Target, Immunity protein 22 from Gimesia: MRFETDGKISLWLFQETADEDLDDDILKTQFGITTYDEDMLEVGGSDEWKMTPLRKVFEPMSYSASWVEDALASAKELGIKKCRRAFLILNFAYDPQKVQNPLPADPVFLGVFDYADDD

Starting binder, a 121-residue nanobody: QVQLVESGGGVVQPGRSLRLSCAASGFYAGLYSMGWYRQAPGKQRELVASIRNLRGRTNYADSVKGRFTISRDNSKNTMYLQMNSLKPEDTAVYYCAKVLPGSSSIPAFYWGQGTQVTVSS

Here is the predicted structure of the unmutated complex.
Amino acid sequence: MRFETDGKISLWLFQETADEDLDDDILKTQFGITTYDEDMLEVGGSDEWKMTPLRKVFEPMSYSASWVEDALASAKELGIKKCRRAFLILNFAYDPQKVQNPLPADPVFLGVFDYADDD
Amino acid sequence: QVQLVESGGGVVQPGRSLRLSCAASGFYAGLYSMGWYRQAPGKQRELVASIRNLRGRTNYADSVKGRFTISRDNSKNTMYLQMNSLKPEDTAVYYCAKVLPGSSSIPAFYWGQGTQVTVSS
């Protein structure tokens, strides 16, 4: 399966408001991801789409103790301190250089991080 | 702080029903996959029912399919397990937890103290 990679997570950060009533798979429609295991997808954020500090968004997400500091360091290099939502795919190593689509400005692909089940 | 508090357990006769509640605080549980686990004496914790964050898709252990229903009320940040046609083998401590994606083992994330369900004649 394309991009499936044990021990990796892929993260995207939403910074603009989206219509919450839409059942839209933006990863398939805008990031050139033809298939992924939807049971591996997790979404973090607040119930009101508020810009929320990244640590608060990441803290409740799965395995976050093992990847949060790496994700925060990457976000700092991009000048990003807050988001409205974070999308996570477990066991997935997205590579934008292997897709032909122009990538959208939002959500931002933050990166690929190692995780561990050692909580 | 993140907390999950289970309630609604009790002692009931076989064939009766119970409704369990899981009140979440410190995070918005409606964004996450959540589930009910149970642990009988001397047994490992097992996933009983789960509900996915994006589409609300539910999954059930074979032993409870058709008898148990998981649901949630996002306005109350609360998840429920409706348990019908209870059997003695349903006797266990029931826990709500955040379901960790990609794990077939029992996740150790946001466990409460649990609520005892005892089904006995």

The target site comprised a strand from Leu41 to Gly44, the neighbouring helical residues Glu38 and Asp39, a loop from Pro60 to Tyr63, and further residues including Arg85, Asp117 and Asp119. All structures and changes in binding were computed, and none was measured. Residues are numbered sequentially along each chain, not by an antibody scheme, and every substitution was in the binder.

## Trial 1: L31G

L31G, in CDR1, raised predicted affinity sharply and gave the first new working design. The starting nanobody had no reliable binding pose, whereas Gly31 formed a backbone-to-backbone hydrogen bond with target Val43. Removing the side chain probably let the two backbones approach closely.

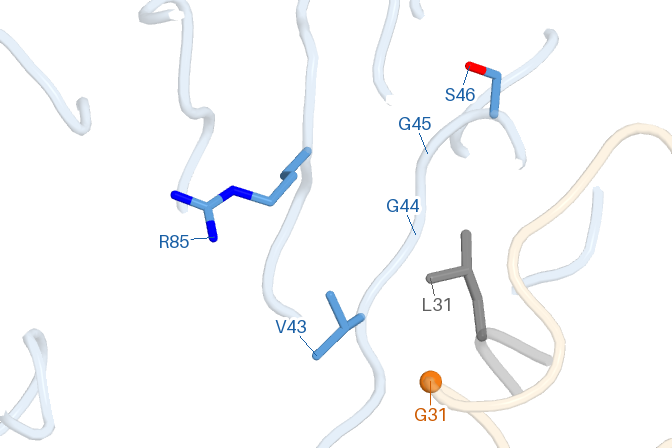
L31G beside target Val43, Gly44 and Arg85, with the old side chain in gray, the new residue in orange and target residues in blue. Each close-up shows one of several predicted models, with close polar atoms joined by dashes; the description keeps to bonds found in a majority of the models.

## Trial 2: G31L and G102F

Combining G31L with G102F in CDR3 made predicted affinity fall steeply. Gly31 had bonded to target Val43 and Gly102 had grazed target Asp39 and Met40, but the variant could not be placed reliably. Restoring leucine was a plausible cause, although Phe102 may have contributed.

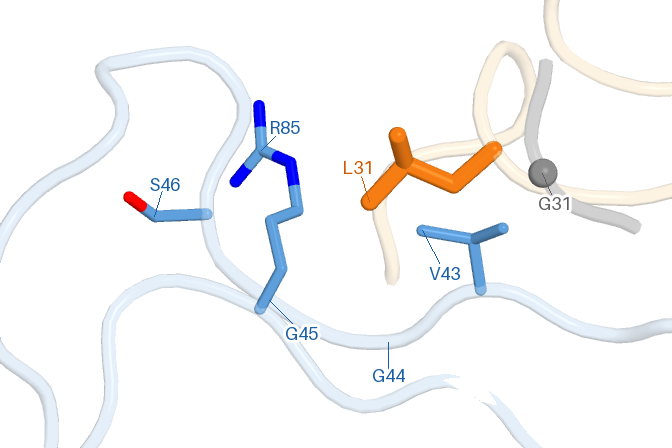
G31L beside target Val43, Gly44 and Arg85.

## Trial 3: Y32F

With Y32F in CDR1, predicted affinity held steady, and tyrosine was retained. Both rings rested against target Glu42, Pro60 and Met61, and phenylalanine also reached Val43 and Gly44. The hydroxyl appeared dispensable.

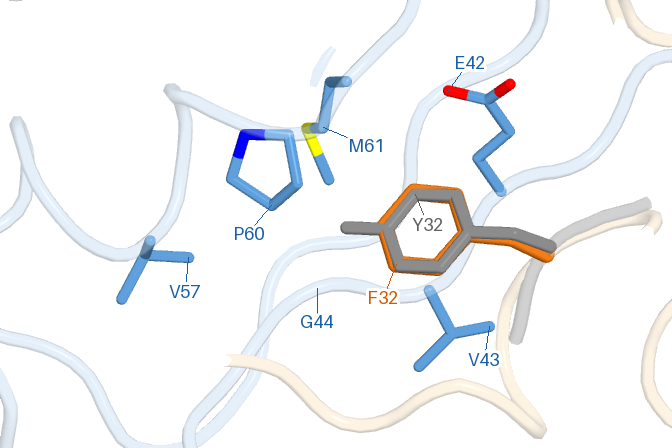
Y32F beside target Glu42, Pro60 and Met61.

## Trial 4: G31F and R55D

G31F, paired with R55D in CDR2, brought a large fall in predicted affinity. The working design had linked Gly31 to target Val43 and salt-bridged Arg55 to target Glu38; the variant had no dependable pose. Bulk at position 31 was again suspect, though the charge reversal was not tested separately.

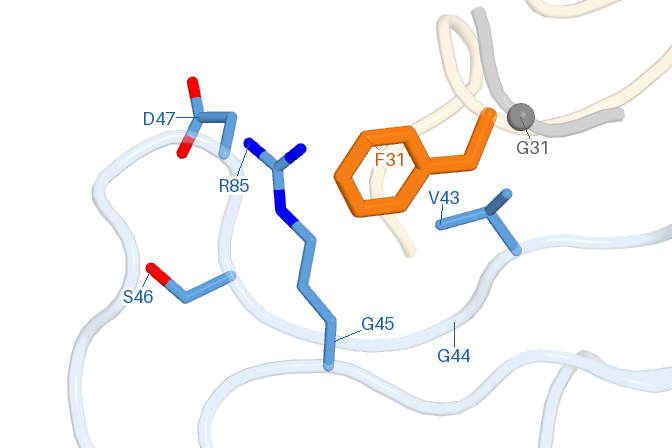
G31F beside target Val43, Gly44 and Arg85.

## Trial 5: R55Y and Y110H

When R55Y was combined with Y110H in CDR3, predicted affinity fell. Tyr55 lay against target Glu38 but could not replace the salt bridge. Tyr110 had hydrogen-bonded to the backbone of target Glu59 and packed against Pro60, whereas the smaller His110 only brushed Glu59. Binder Pro101 also lost contact with target Glu42. Either substitution could have been responsible.

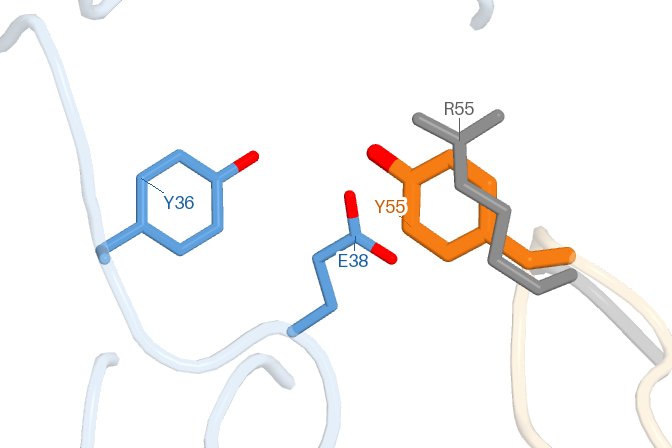
R55Y beside target Tyr36 and Glu38.

## Trial 6: I106F and Y110W

The CDR3 substitutions I106F and Y110W left predicted affinity about level and were not kept. Neither residue at position 106 touched the target consistently. Trp110 preserved the packing against target Pro60 but lost the hydrogen bond to Glu59. Binder Lys98 gained a bond to the target's Pro60 backbone, while binder Pro101 left target Glu42, so gains and losses may have cancelled.

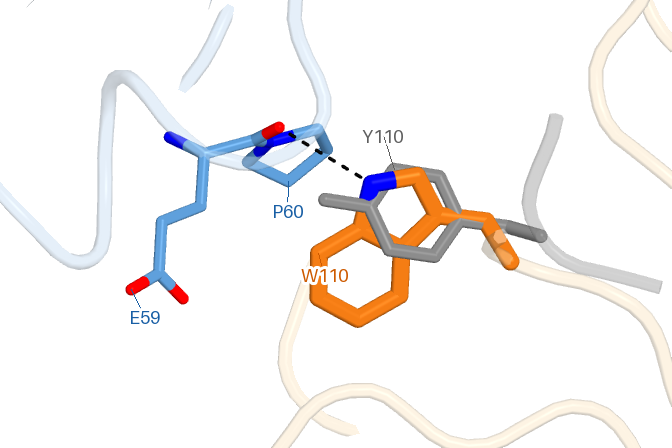
Y110W beside target Glu59 and Pro60.

## Trial 7: N53S and R55D

With N53S and R55D together in CDR2, predicted affinity rose, and both entered the working design. Asn53 had hydrogen-bonded to the target backbone at Glu38 and Leu41; Ser53 kept only the Leu41 bond. Asp55 replaced the salt bridge to target Glu38 with a nearby like charge, and binder Pro101 shifted from target Glu42 to Asp39. These mostly unfavorable-looking changes did not explain the gain.

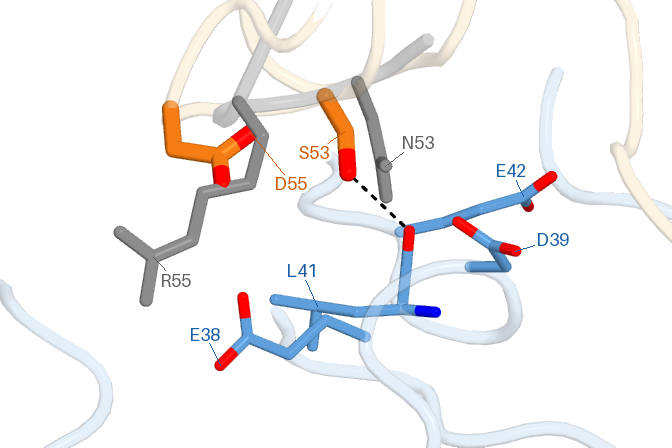
N53S and R55D beside target Glu38, Asp39, Leu41 and Glu42.

## Trial 8: P101M

P101M, in CDR3, lowered predicted affinity. Proline had packed against target Asp39, which methionine only skimmed. Its rigid ring may also have held the loop in a shape that suited the site.

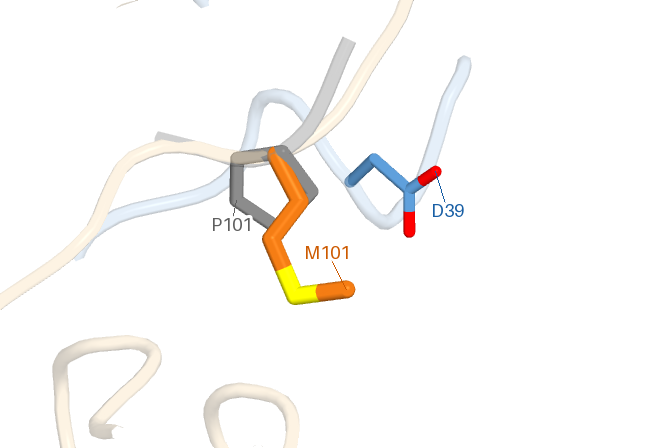
P101M beside target Asp39.

## Trial 9: Y32F and P107R

Y32F and the CDR3 substitution P107R produced a rise in predicted affinity, and both were carried forward. Phe32 kept the contacts of tyrosine. Pro107 had scarcely reached target Tyr63, but Arg107 formed salt bridges with target Asp117 and Asp119. Binder Pro101 moved from target Asp39 to Glu42 and Ser62. The new charge pairing was the likelier cause, since Y32F alone had been neutral, albeit in an earlier design.

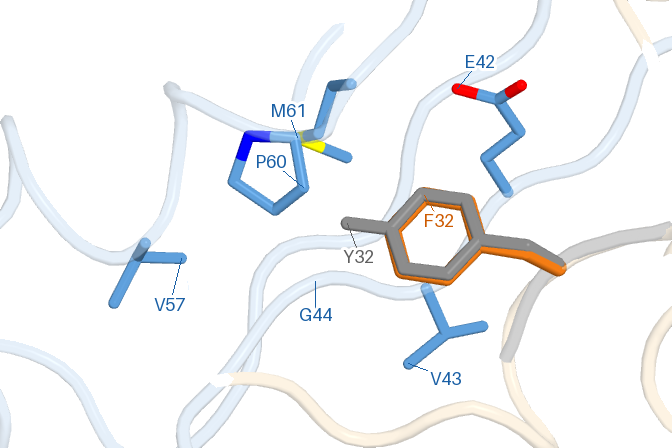
Y32F beside target Glu42, Val43, Gly44, Pro60 and Met61.

## Trial 10: F32R

After F32R, predicted affinity fell sharply. Phe32 had lain against both the target strand, from Glu42 to Gly44, and the loop at Pro60 and Met61. With arginine, no credible pose emerged. Despite the nearby glutamate, this spot appeared to favor an aromatic ring over a flexible, charged chain.

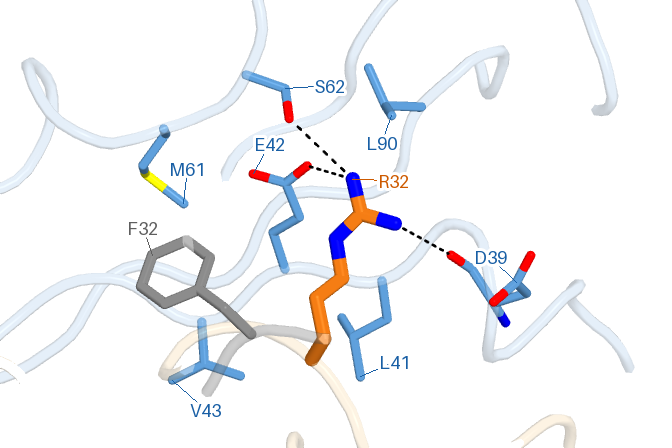
F32R beside target Glu42, Val43 and Met61.

## Trial 11: F32K and K98V

F32K, made with K98V in CDR3, caused a steep fall in predicted affinity. The pose became uncertain once the pair had removed both the Phe32 ring and Lys98, which had salt-bridged target Glu42, hydrogen-bonded to Ser62 and packed against Pro60 and Met61. The two losses could not be separated.

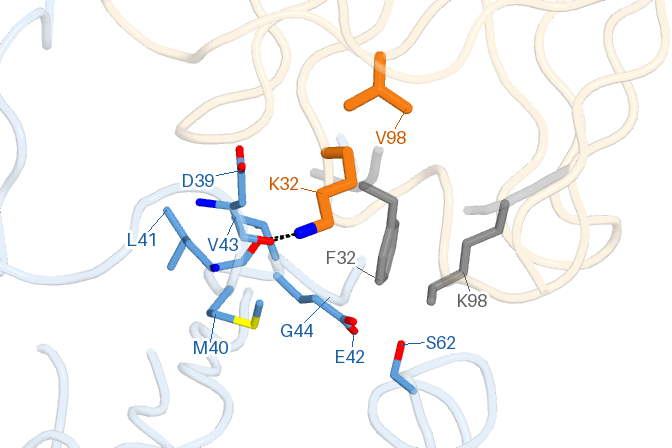
F32K and K98V beside target Glu42, Val43 and Ser62.

## Trial 12: S53R

S53R made little difference to predicted affinity, so serine stayed. Arginine kept the bond to the backbone of target Leu41, packed against that residue and added a bond to the Glu38 backbone. Among other shifts, however, binder Arg52 lost its packing and salt bridge with target Glu38, perhaps offsetting the gains.

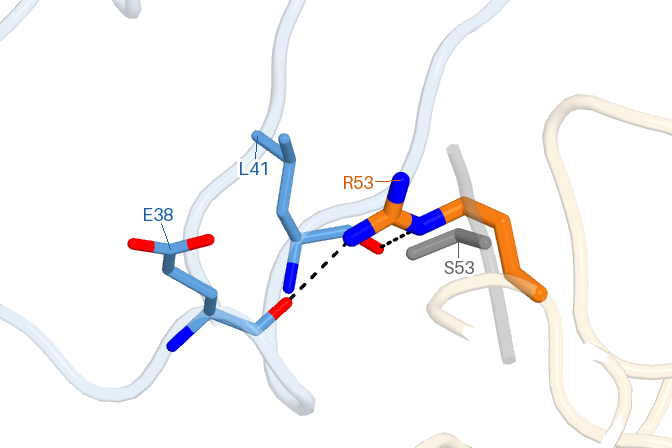
S53R beside target Glu38 and Leu41.

## Trial 13: F109D

With F109D in CDR3, predicted affinity rose, and the variant became the working design. Phe109 had made no consistent target contact, and Asp109 only grazed target Pro60 and Ser62. Elsewhere, binder Tyr28 and Leu100 gained packing against target Val43 and Ser62, respectively. Binder Pro101 lost contact with target Met40 but formed a backbone hydrogen bond to Tyr63. The benefit may therefore have been indirect, through better seating of the loops.

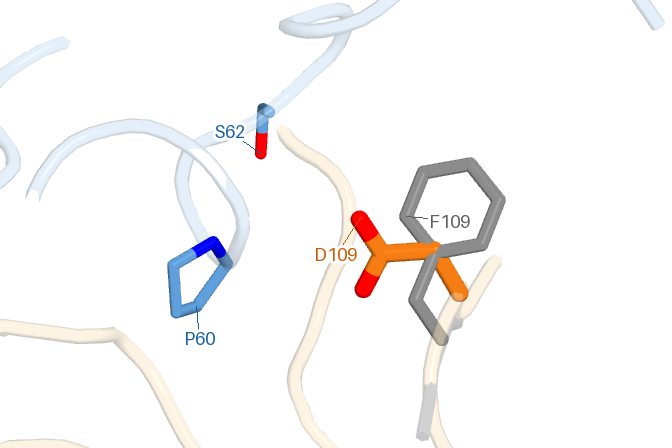
F109D beside target Pro60 and Ser62.

## Trial 14: G31T

G31T lowered predicted affinity greatly. Threonine still hydrogen-bonded to the backbone of target Val43 and added packing against Val43 and Arg85. However, two backbone-to-backbone bonds disappeared, from binder position 31 to target Val43 and from binder Tyr28 to target Gly45. Even a modest side chain seemed to disrupt the pairing, and the added contacts did not compensate.

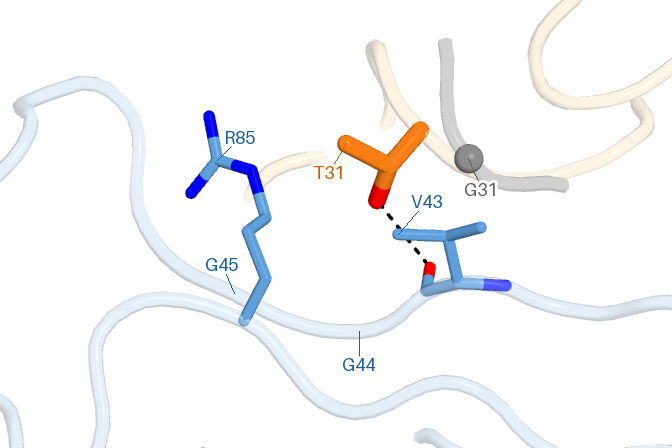
G31T beside target Val43, Gly45 and Arg85.

## Trial 15: K98H and P101M

Introducing K98H and P101M led to a large fall in predicted affinity, with no trustworthy pose. Lys98 had bonded to target Glu42 and Ser62, while Pro101 had contacted those residues, Tyr63 and Leu90. Histidine, shorter and mostly neutral, was unlikely to preserve the salt bridge, but P101M had already been unfavorable alone, so both may have contributed.

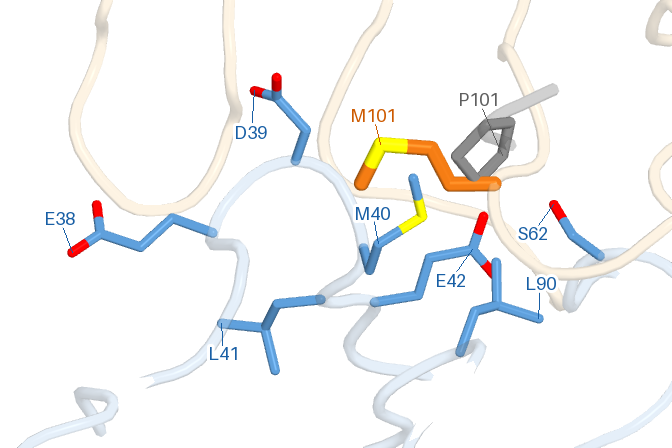
P101M beside target Glu42, Ser62 and Leu90, with the variant laid onto the earlier design's pose.

## Trial 16: L100F

Following L100F in CDR3, predicted affinity fell. Leucine had packed against target Ser62 and Tyr63, whereas phenylalanine met only Tyr63. Binder Pro101 gained contact with target Met40 but lost its backbone hydrogen bond to Tyr63, suggesting that the larger ring displaced the loop.

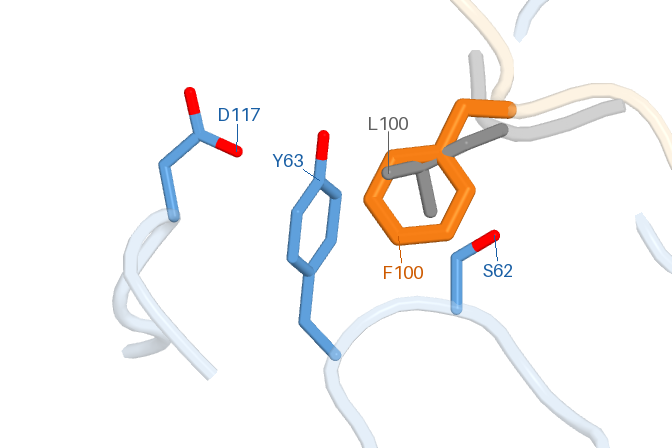
L100F beside target Ser62, Tyr63 and Asp117.

## Final design and target preferences

The best design came from trial 13. It carried L31G, Y32F, N53S, R55D, P107R and F109D, and had a confidently modelled interface and far higher predicted affinity than the start.

Final sequence: QVQLVESGGGVVQPGRSLRLSCAASGFYAGGFSMGWYRQAPGKQRELVASIRSLDGRTNYADSVKGRFTISRDNSKNTMYLQMNSLKPEDTAVYYCAKVLPGSSSIRADYWGQGTQVTVSS

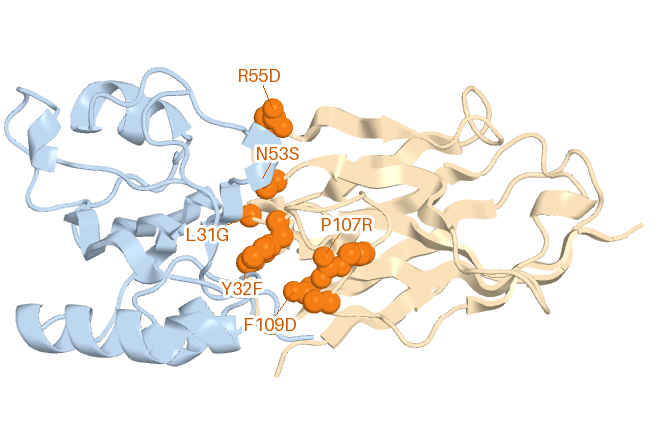
The final complex, with the target in pale blue, the binder in pale orange and side chains that differ from the start as orange spheres.

The predictions favored close backbone pairing, with binder Gly31 bonded to target Val43 and binder Tyr28 to target Gly45. They also favored an aromatic ring at binder position 32, spanning the target strand and the Pro60 loop.

In CDR3, the preferred design placed positive Lys98 and Arg107 against target Glu42 and Asp117, Leu100 and rigid Pro101 against target Ser62 and Tyr63, and aromatic Tyr110 against target Pro60. In CDR2, Arg52 paired with target Glu38 and Asp39, while Ser53 and Leu54 engaged target Leu41. Charge matching alone was an incomplete guide, as binder Asp55 and Asp109 were both accommodated at this acidic site.

The predictions argued against replacing the binder's Gly31, putting a positive charge at position 32, enlarging Leu100 to phenylalanine or exchanging Pro101 for flexible methionine. Removing Lys98 also looked unfavorable, although it was never tested alone.